# Mutating a nanobody designed against the flagellar protein FliT

The target is the flagellar protein FliT from Pseudomonadota: MKSADLLGRYTEMLRLAQQMLELARQSEWDRLIEFEHERAAIAEVLMKHEENSVWPQAERGKRADLIRSILETDSEVKSLTQAWMGELQELLGSIGTEKKLSKTYETP

The starting nanobody, numbered sequentially along its chain, is: EVQLVESGGGLVQAGGSLRLFCAASGFTNSALFVAWLRQAPGKRREWVALIFSDGDTYYADSVKDRFTISRDNAKNTVSLQMNSLKPEDTAIYFCARPGSGGSILWGQGTQVTVSS

A model of the two together, with the target as the first chain:
């Protein structure tokens, strides 16, 4: 696989990461998981072919820029996901306390 | 399972130096790349430096010529030498690399505080 083909795969990774960020902002978590699967398939191709590829000087900068953008986008998706998980854990804890209190005062 | 652990953070005076380390716990193959990112209070996490397995290095303009990323394969670590530190370098510093299955593996971060 040539370096130009790998750049195309990195570009698609960035596009998927950006779409995942938008889905996270909209709380579309089920759809975000679907995009994660597609991203994993591209990553497998990259892991298989990247080490054996020769990178012309002009393309090395592009590779780095794409990876930088992917990392920054992914960190924001992670931040949003962690915030949502924290909110969900608080809601589940609050529901548990409410059920406990309701059960305690249910006696006639 | 591979985990990343950052270390070397602390409090330092402006103009001083610190060396951060990123170690993988457990056995791992060489990573295609390792990166450092940082997050200042109230800001998004921003890219700082990147090193590829072939030795290529890249730096954000704000740290170029002050920071040096390097790899020590014998110790299975990546380090970030930070010289001429400024108060604006104050942040939590994270290392990142590719994990299995295409996800990014992040460390928990190490605090760097630069006082004026």
């Amino acid at each position: 696989m040539k370096s130009a083909d790998l750049l195309g795969r990195y570009t698609e990774m960035l596009r998927l990461a950006q779409q995942m960020l938008e889905l996270a902002r909209q709380s579309e978590w089920d759809r975000l998981i679907e995009f994660e699967h597609e991203r994993a398939a591209i990553a497998e191709v990259l892991m298989k072919h990247e080490e054996n590829s020769v990178w012309p000087q002009a393309e090395r900068g592009k590779r780095a820029d794409l990876i930088r953008s992917i990392l920054e986008t992914d960190s924001e998706v992670k931040s949003l996901t962690q915030a949502w998980m924290g909110e969900l854990q608080e809601l589940l804890g609050s529901i548990g306390t409410e059920k406990k209190l309701s059960k305690t005062y249910e006696t006639p | 399972e591979v985990q990343l652990v950052e270390s070397g953070g602390g409090l330092v005076q402006a103009g001083g130096s610190l060396r951060l380390f990123c170690a993988a716990s457990g056995f791992t193959n060489s990573a295609l790349f390792v990166a450092w990112l940082r997050q200042a209070p109230g800001k998004r996490r921003e890219w700082v430096a990147l090193i590829f397995s072939d030795g290529d290095t890249y730096y954000a303009d704000s740290v170029k010529d002050r920071f040096t990323i390097s790899r020590d394969n014998a110790k299975n670590t990546v380090s970030l030498q930070m010289n001429s530190l400024k108060p604006e370098d104050t942040a939590i510093y994270f290392c990142a690399r590719p994990g299995s299955g295409g996800s990014i593996l992040w460390g928990q971060g190490t605090q760097v505080t630069v006082s004026s």

Every structure and effect described here is a computed prediction, and none rests on a binding measurement.

1. The mutation Leu32→Lys, in CDR1 of the nanobody, increases predicted affinity. Leucine lies against the target's Glu50, whereas lysine rests on the target's Met47 and forms a salt bridge with Glu51. A long side chain ending in a positive charge probably suits this acidic patch better than a purely hydrocarbon one. The variant becomes the template, the design to which further mutations are added and against which they are compared.

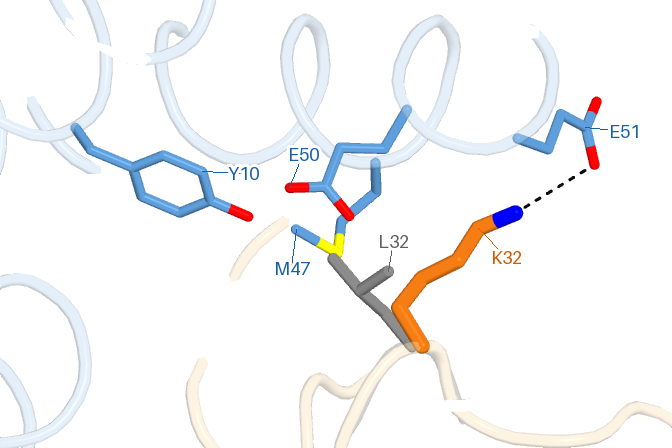
Leu32→Lys beside target Tyr10, Met47, Glu50 and Glu51, with the old side chain gray, the new one orange and target residues blue. These views use one predicted model apiece and draw its polar contacts as dashes; the text counts only contacts that most of the models share.

2. With Ala35→Ile in CDR1, the nanobody is much less likely to bind, by the model. Alanine only grazes the target's Leu71, and isoleucine packs against it. However, the binder's Leu37 trades Leu71 for Glu72, and its Ile104 and Trp106 lose their contacts with the target's Asp74. The branched side chain may crowd its neighbors more than it fills empty space. The template keeps Ala35.

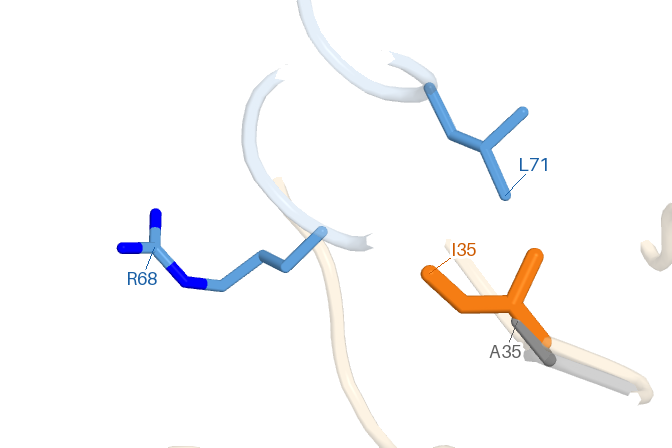
Ala35→Ile, shown with target Arg68 and Leu71.

3. Phe33→Ser and Ala35→Pro in CDR1, combined with Tyr58→Phe in CDR2, rank far lower, and no reliable complex emerges. In the template, Phe33 covers the target's Ile67 and Leu71, while Tyr58 lies on Ala64 and hydrogen-bonds to the backbone of Arg60. Serine removes hydrophobic surface, proline can disturb a β-strand, and phenylalanine lacks the hydroxyl. Any of these could contribute, and none is retained.

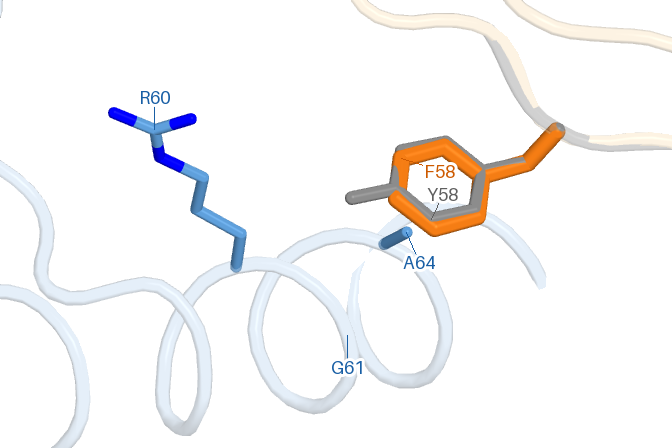
Tyr58→Phe, with the variant laid onto the template's pose near target Arg60, Gly61 and Ala64.

4. Lys32→Phe in CDR1, together with Asp56→Leu and Tyr58→Lys in CDR2, has a strongly negative predicted effect. The nanobody shifts on the target. Phe32 meets the target's Tyr10, Met47 and Glu50 but cannot pair with Glu51. Leu56 touches Arg60 in place of aspartate's salt bridges to Arg60 and Arg63, and Lys58 stays on Ala64 without the backbone hydrogen bond. The new packing apparently fails to repay the lost polar interactions, and the template stands.

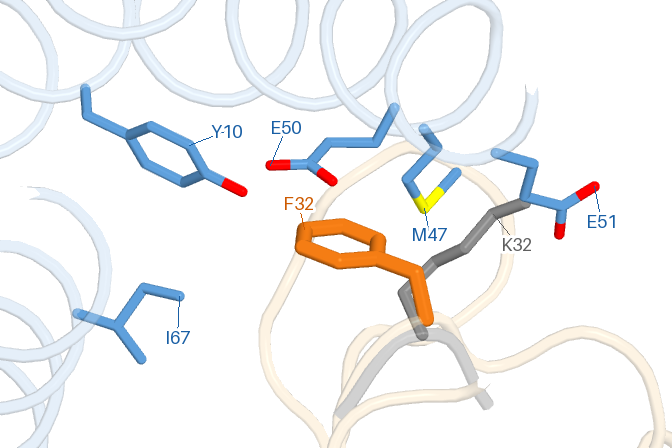
Lys32→Phe among target Tyr10, Met47, Glu50, Glu51 and Ile67.

5. The combination of Phe33→Ala, Phe52→Gln and Ile104→Glu, one in each CDR, decreases predicted affinity. Ala33 makes no lasting contact, and Gln52 keeps the target's Arg63 but gives up Ala64 and Ile67. Glu104 leaves Leu71 and puts a negative charge beside the target's Asp74. The pose also moves. Lost hydrophobic cover and charge repulsion are both plausible causes, but they cannot be separated here. The variant is discarded.

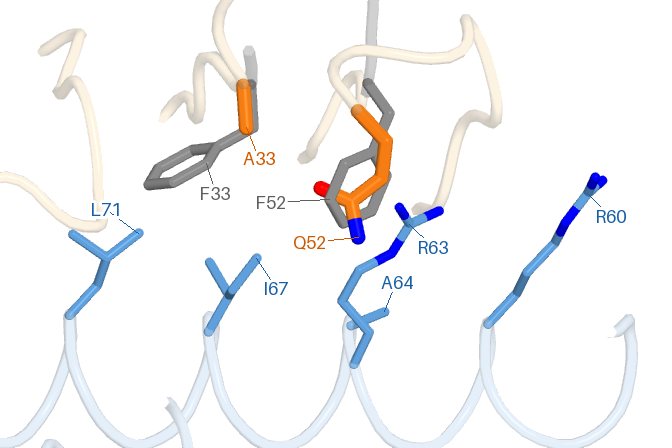
Phe52→Gln and Phe33→Ala, with target Arg60, Arg63, Ala64, Ile67 and Leu71.

6. Tyr58→Lys, now on its own, is predicted to be very harmful. The model finds no dependable placement for the nanobody. Lysine replaces the flat ring on the target's Ala64 with a flexible chain and would bring a positive charge close to Arg60, so shape and charge may both be at fault. This mutation alone could account for the poor showing of variant 4. Tyr58 stays.

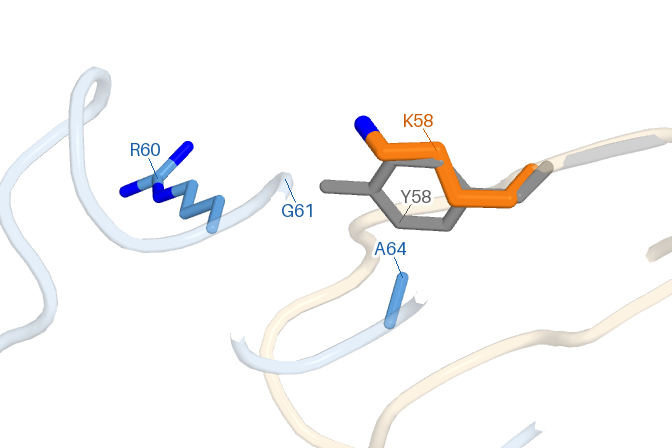
Tyr58→Lys near target Arg60, Gly61 and Ala64.

7. Tyr58→Ile also ranks far below the template and leaves the docking uncertain. Isoleucine is uncharged, so repulsion cannot be the whole explanation at this position. Nor is hydrophobicity enough: a short, branched side chain probably cannot lie across the target's Ala64 as the ring does, and it has no group to bond with the Arg60 backbone. The template is unchanged.

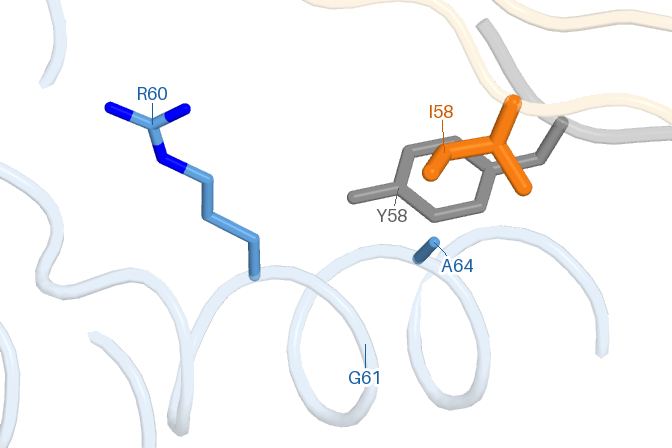
Tyr58→Ile near target Arg60, Gly61 and Ala64.

8. A variant carrying Phe33→Tyr, Tyr58→Met and Ala96→Trp is far less likely to bind, by the model. No trustworthy pose is available for reading its contacts. Tyr33 would add a hydroxyl near the target's nonpolar Ile67 and Leu71, and Met58 removes the ring from Ala64. Trp96, at the base of CDR3, needs far more room than the alanine that just reaches Leu71. The blame cannot be assigned, and all three are dropped.

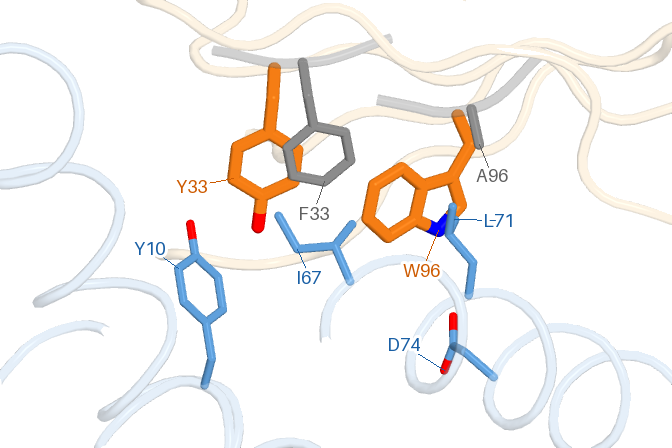
Phe33→Tyr and Ala96→Trp, with target Tyr10, Ile67, Leu71 and Asp74.

9. Gly101→Ser, Gly102→Pro and Ser103→Asp, all in CDR3, together increase predicted affinity. Ser103 hardly reaches the target's Arg39, whereas Asp103 forms a salt bridge with it and also packs against Met13 and Ala43. Ser101 and Pro102 make no persistent contact, and both the Gly102 backbone hydrogen bond to Arg39 and the binder's Pro98 contact with Met47 disappear. The new contacts at 103 may explain the gain, but replacing two glycines could also stiffen the loop. All three mutations enter the template.

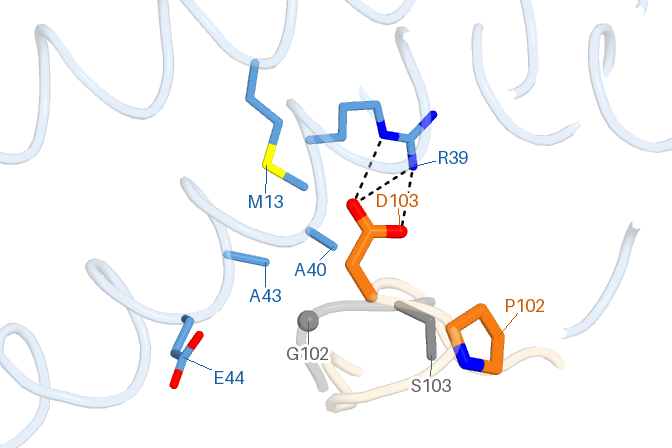
Ser103→Asp and Gly102→Pro, with target Met13, Arg39, Ala40, Ala43 and Glu44.

10. Phe52→Tyr in CDR2 is predicted to be harmless, though without clear benefit. The ring remains against the target's Arg63 and Ile67, loses Ala64, and gains packing and a hydrogen bond with Glu50. An exposed glutamate is already well served by water, which may be why the added bond earns so little. The template retains phenylalanine.

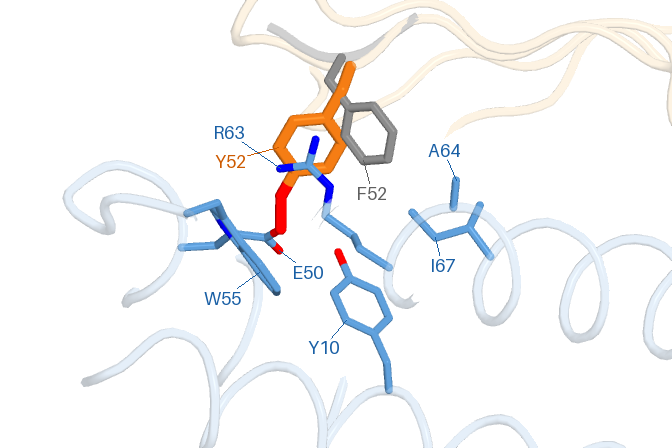
Phe52→Tyr among target Tyr10, Glu50, Trp55, Arg63, Ala64 and Ile67.

11. Tyr58→Lys, this time with Ser100→Gly and Ser101→Gly in CDR3, ranks lower than the template. Lys58 touches the target's Ala64 but loses tyrosine's contact with Gly61 and its hydrogen bond to the Arg60 backbone. The glycines only brush Met47. The binder's Asp54 gains a salt bridge to Arg60, but its Asp103 no longer packs on Arg39 or Ala43. The decline agrees with variant 6, although a looser CDR3 may contribute. None of these mutations is kept.

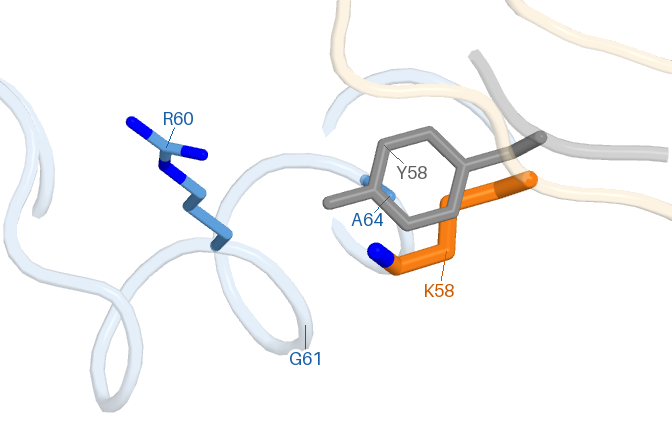
Tyr58→Lys, drawn with target Arg60, Gly61 and Ala64.

12. Tyr58→His leaves predicted affinity about the same. Histidine packs on the target's Ala64 without touching Gly61 or bonding to the Arg60 backbone, and the binder's Asp56 gains packing against Arg60. That hydrogen bond therefore seems dispensable. What histidine shares with tyrosine, and lysine and isoleucine lack, is a flat aromatic ring with a polar group, which may be what this site requires. With nothing gained, Tyr58 remains.

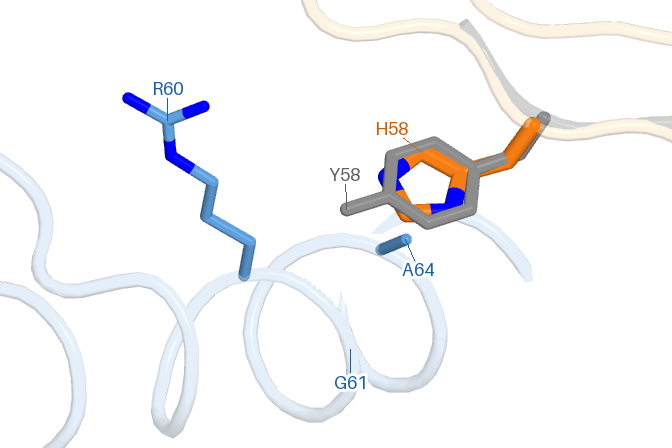
Tyr58→His near target Arg60, Gly61 and Ala64.

13. The predicted effect of Lys32→Asn and Ala35→Ile in CDR1, plus Gly99→Phe in CDR3, is strongly negative. Gly99 scarcely meets the target's Met47, while Phe99 reaches Tyr10, Met13, Ile67, Ile70 and Leu71. Asn32 hydrogen-bonds to Glu51, in place of lysine's packing on Glu50. But the pose shifts, and as Ile35 presses on Leu71, the binder's Phe33 and Leu37 lose it. Ala35→Ile is already costly alone, so the value of Phe99 remains unknown. The variant is set aside.

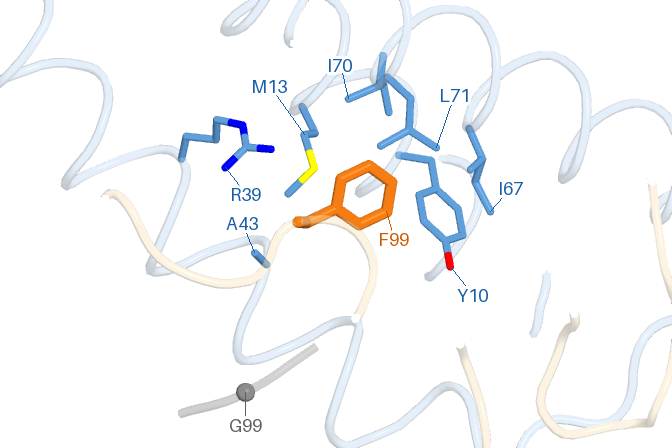
Gly99→Phe, with the old binder laid onto the new pose among target Tyr10, Met13, Arg39, Ala43, Ile67, Ile70 and Leu71.

14. Asp56→Gln in CDR2 ranks about level with the template. Glutamine lies against the target's Arg60 instead of forming a salt bridge with Arg63, and the binder's Asp54 loses its own bridge to Arg63 as well. These ion pairs appear to add little, perhaps because they are exposed to solvent, or because the new contact compensates. Asp56 is retained.

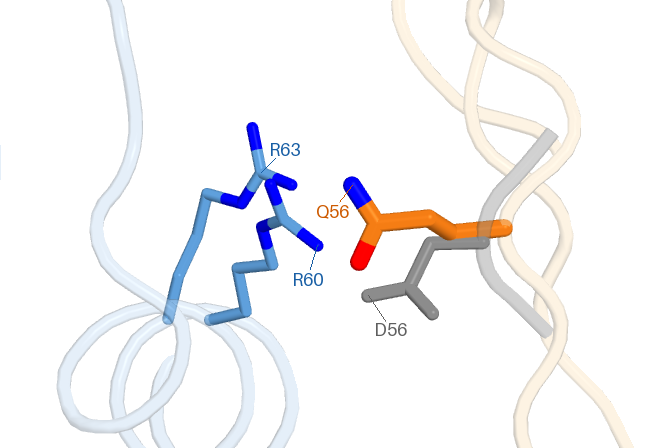
Asp56→Gln beside target Arg60 and Arg63.

15. Asp103→Tyr in CDR3 is predicted to be helpful. Tyrosine gives up the salt bridge with the target's Arg39, keeps Met13 and Ala43, and extends to Leu46 and Ile70, while its backbone hydrogen-bonds to Glu36. The binder's Ile104 also gains Ile70, although Phe33 loses Leu71 and Trp106 loses its hydrogen bond to Asp74. Burying a large ring among nonpolar side chains probably outweighs these losses. This variant becomes the template.

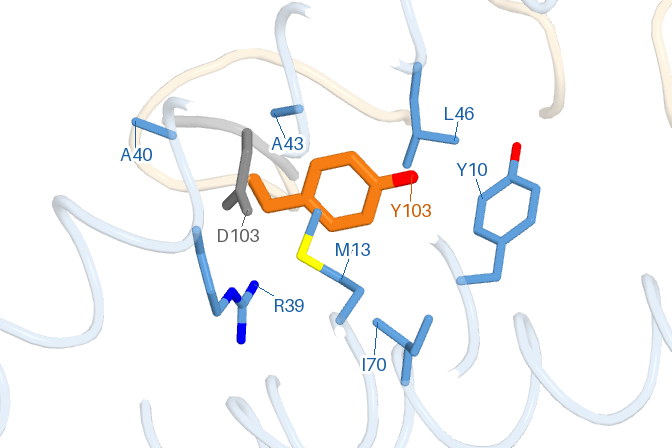
Asp103→Tyr among target Tyr10, Met13, Arg39, Ala40, Ala43, Leu46 and Ile70.

16. Leu50→Lys in CDR2 sharply decreases predicted affinity, and the model cannot settle on a binding pose. In the template, leucine sits on the target's Ala64 and Ile67. Lysine would probably bury a charge against this nonpolar surface, near the target's like-charged Arg68. The exchange that helps beside glutamates at position 32 thus meets very different surroundings here, and Leu50 is kept.

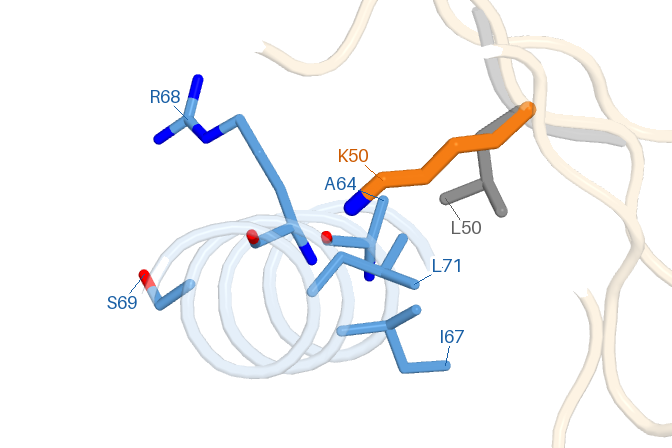
Leu50→Lys, with the variant laid onto the template's pose near target Ala64, Ile67, Arg68, Ser69 and Leu71.

17. With Tyr103→Glu, the nanobody is less likely to bind, by the model. Glutamate restores a salt bridge to the target's Arg39 and hydrogen-bonds to the Ala40 backbone, but it abandons Met13, Leu46 and Ile70 and lies close to the like-charged Glu36. The binder's Phe33 and Trp106 recover the interactions lost in variant 15, while its Ile104 loses Ile70. The reversal supports the inference that hydrophobic packing is worth more at 103 than an ion pair. Tyr103 stays.

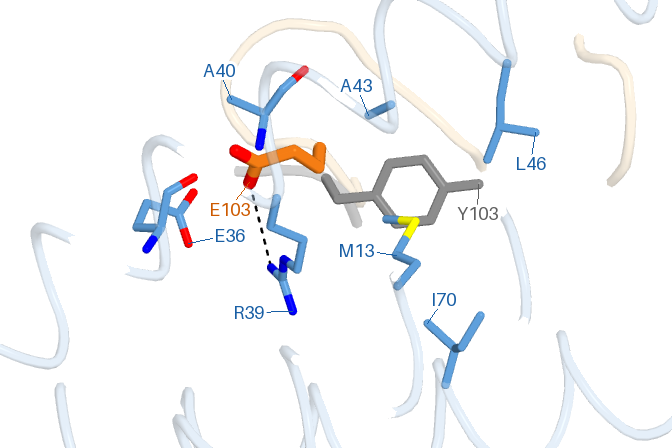
Tyr103→Glu among target Met13, Glu36, Arg39, Ala40, Ala43, Leu46 and Ile70.

The best design overall is variant 15, which differs from the start by Leu32→Lys, Gly101→Ser, Gly102→Pro and Ser103→Tyr. It ranks far higher than the starting nanobody, and its interface is modelled with confidence.

Its sequence is: EVQLVESGGGLVQAGGSLRLFCAASGFTNSAKFVAWLRQAPGKRREWVALIFSDGDTYYADSVKDRFTISRDNAKNTVSLQMNSLKPEDTAIYFCARPGSSPYILWGQGTQVTVSS

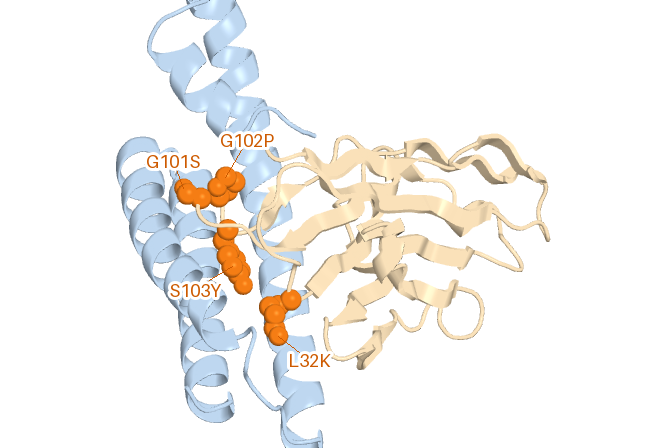
The final complex, with the target pale blue, the nanobody pale orange and the side chains that differ from the start as orange spheres.

Against FliT, the predictions favor a binder that covers the nonpolar helical surface formed by the target's Ala64, Ile67, Ile70 and Leu71. The binder's Phe33, Leu37, Leu50, Phe52 and Ile104 supply this cover, with tyrosine an acceptable alternative at 52. Position 103 does best with a large aromatic side chain reaching the target's Met13, Ala43, Leu46 and Ile70. Position 58 appears to need a ring on Ala64, either tyrosine or histidine, and position 35 is best left small.

Around this core, the model prefers lysine at binder position 32, beside the target's Glu50 and Glu51, and accepts either aspartate or glutamine at 56. The framework residues Arg44, Arg45, Trp47 and Trp106 contact the target's helix from Arg68 to Lys78, but they are never mutated, so their importance is untested. The predictions argue against lysine at 50, lysine or isoleucine at 58, isoleucine at 35 and an acidic residue in place of Tyr103. Less certainly, because the evidence comes from combined mutations, they also discourage removing the rings at 33 and 52 or placing a negative charge at 104, next to the target's Asp74.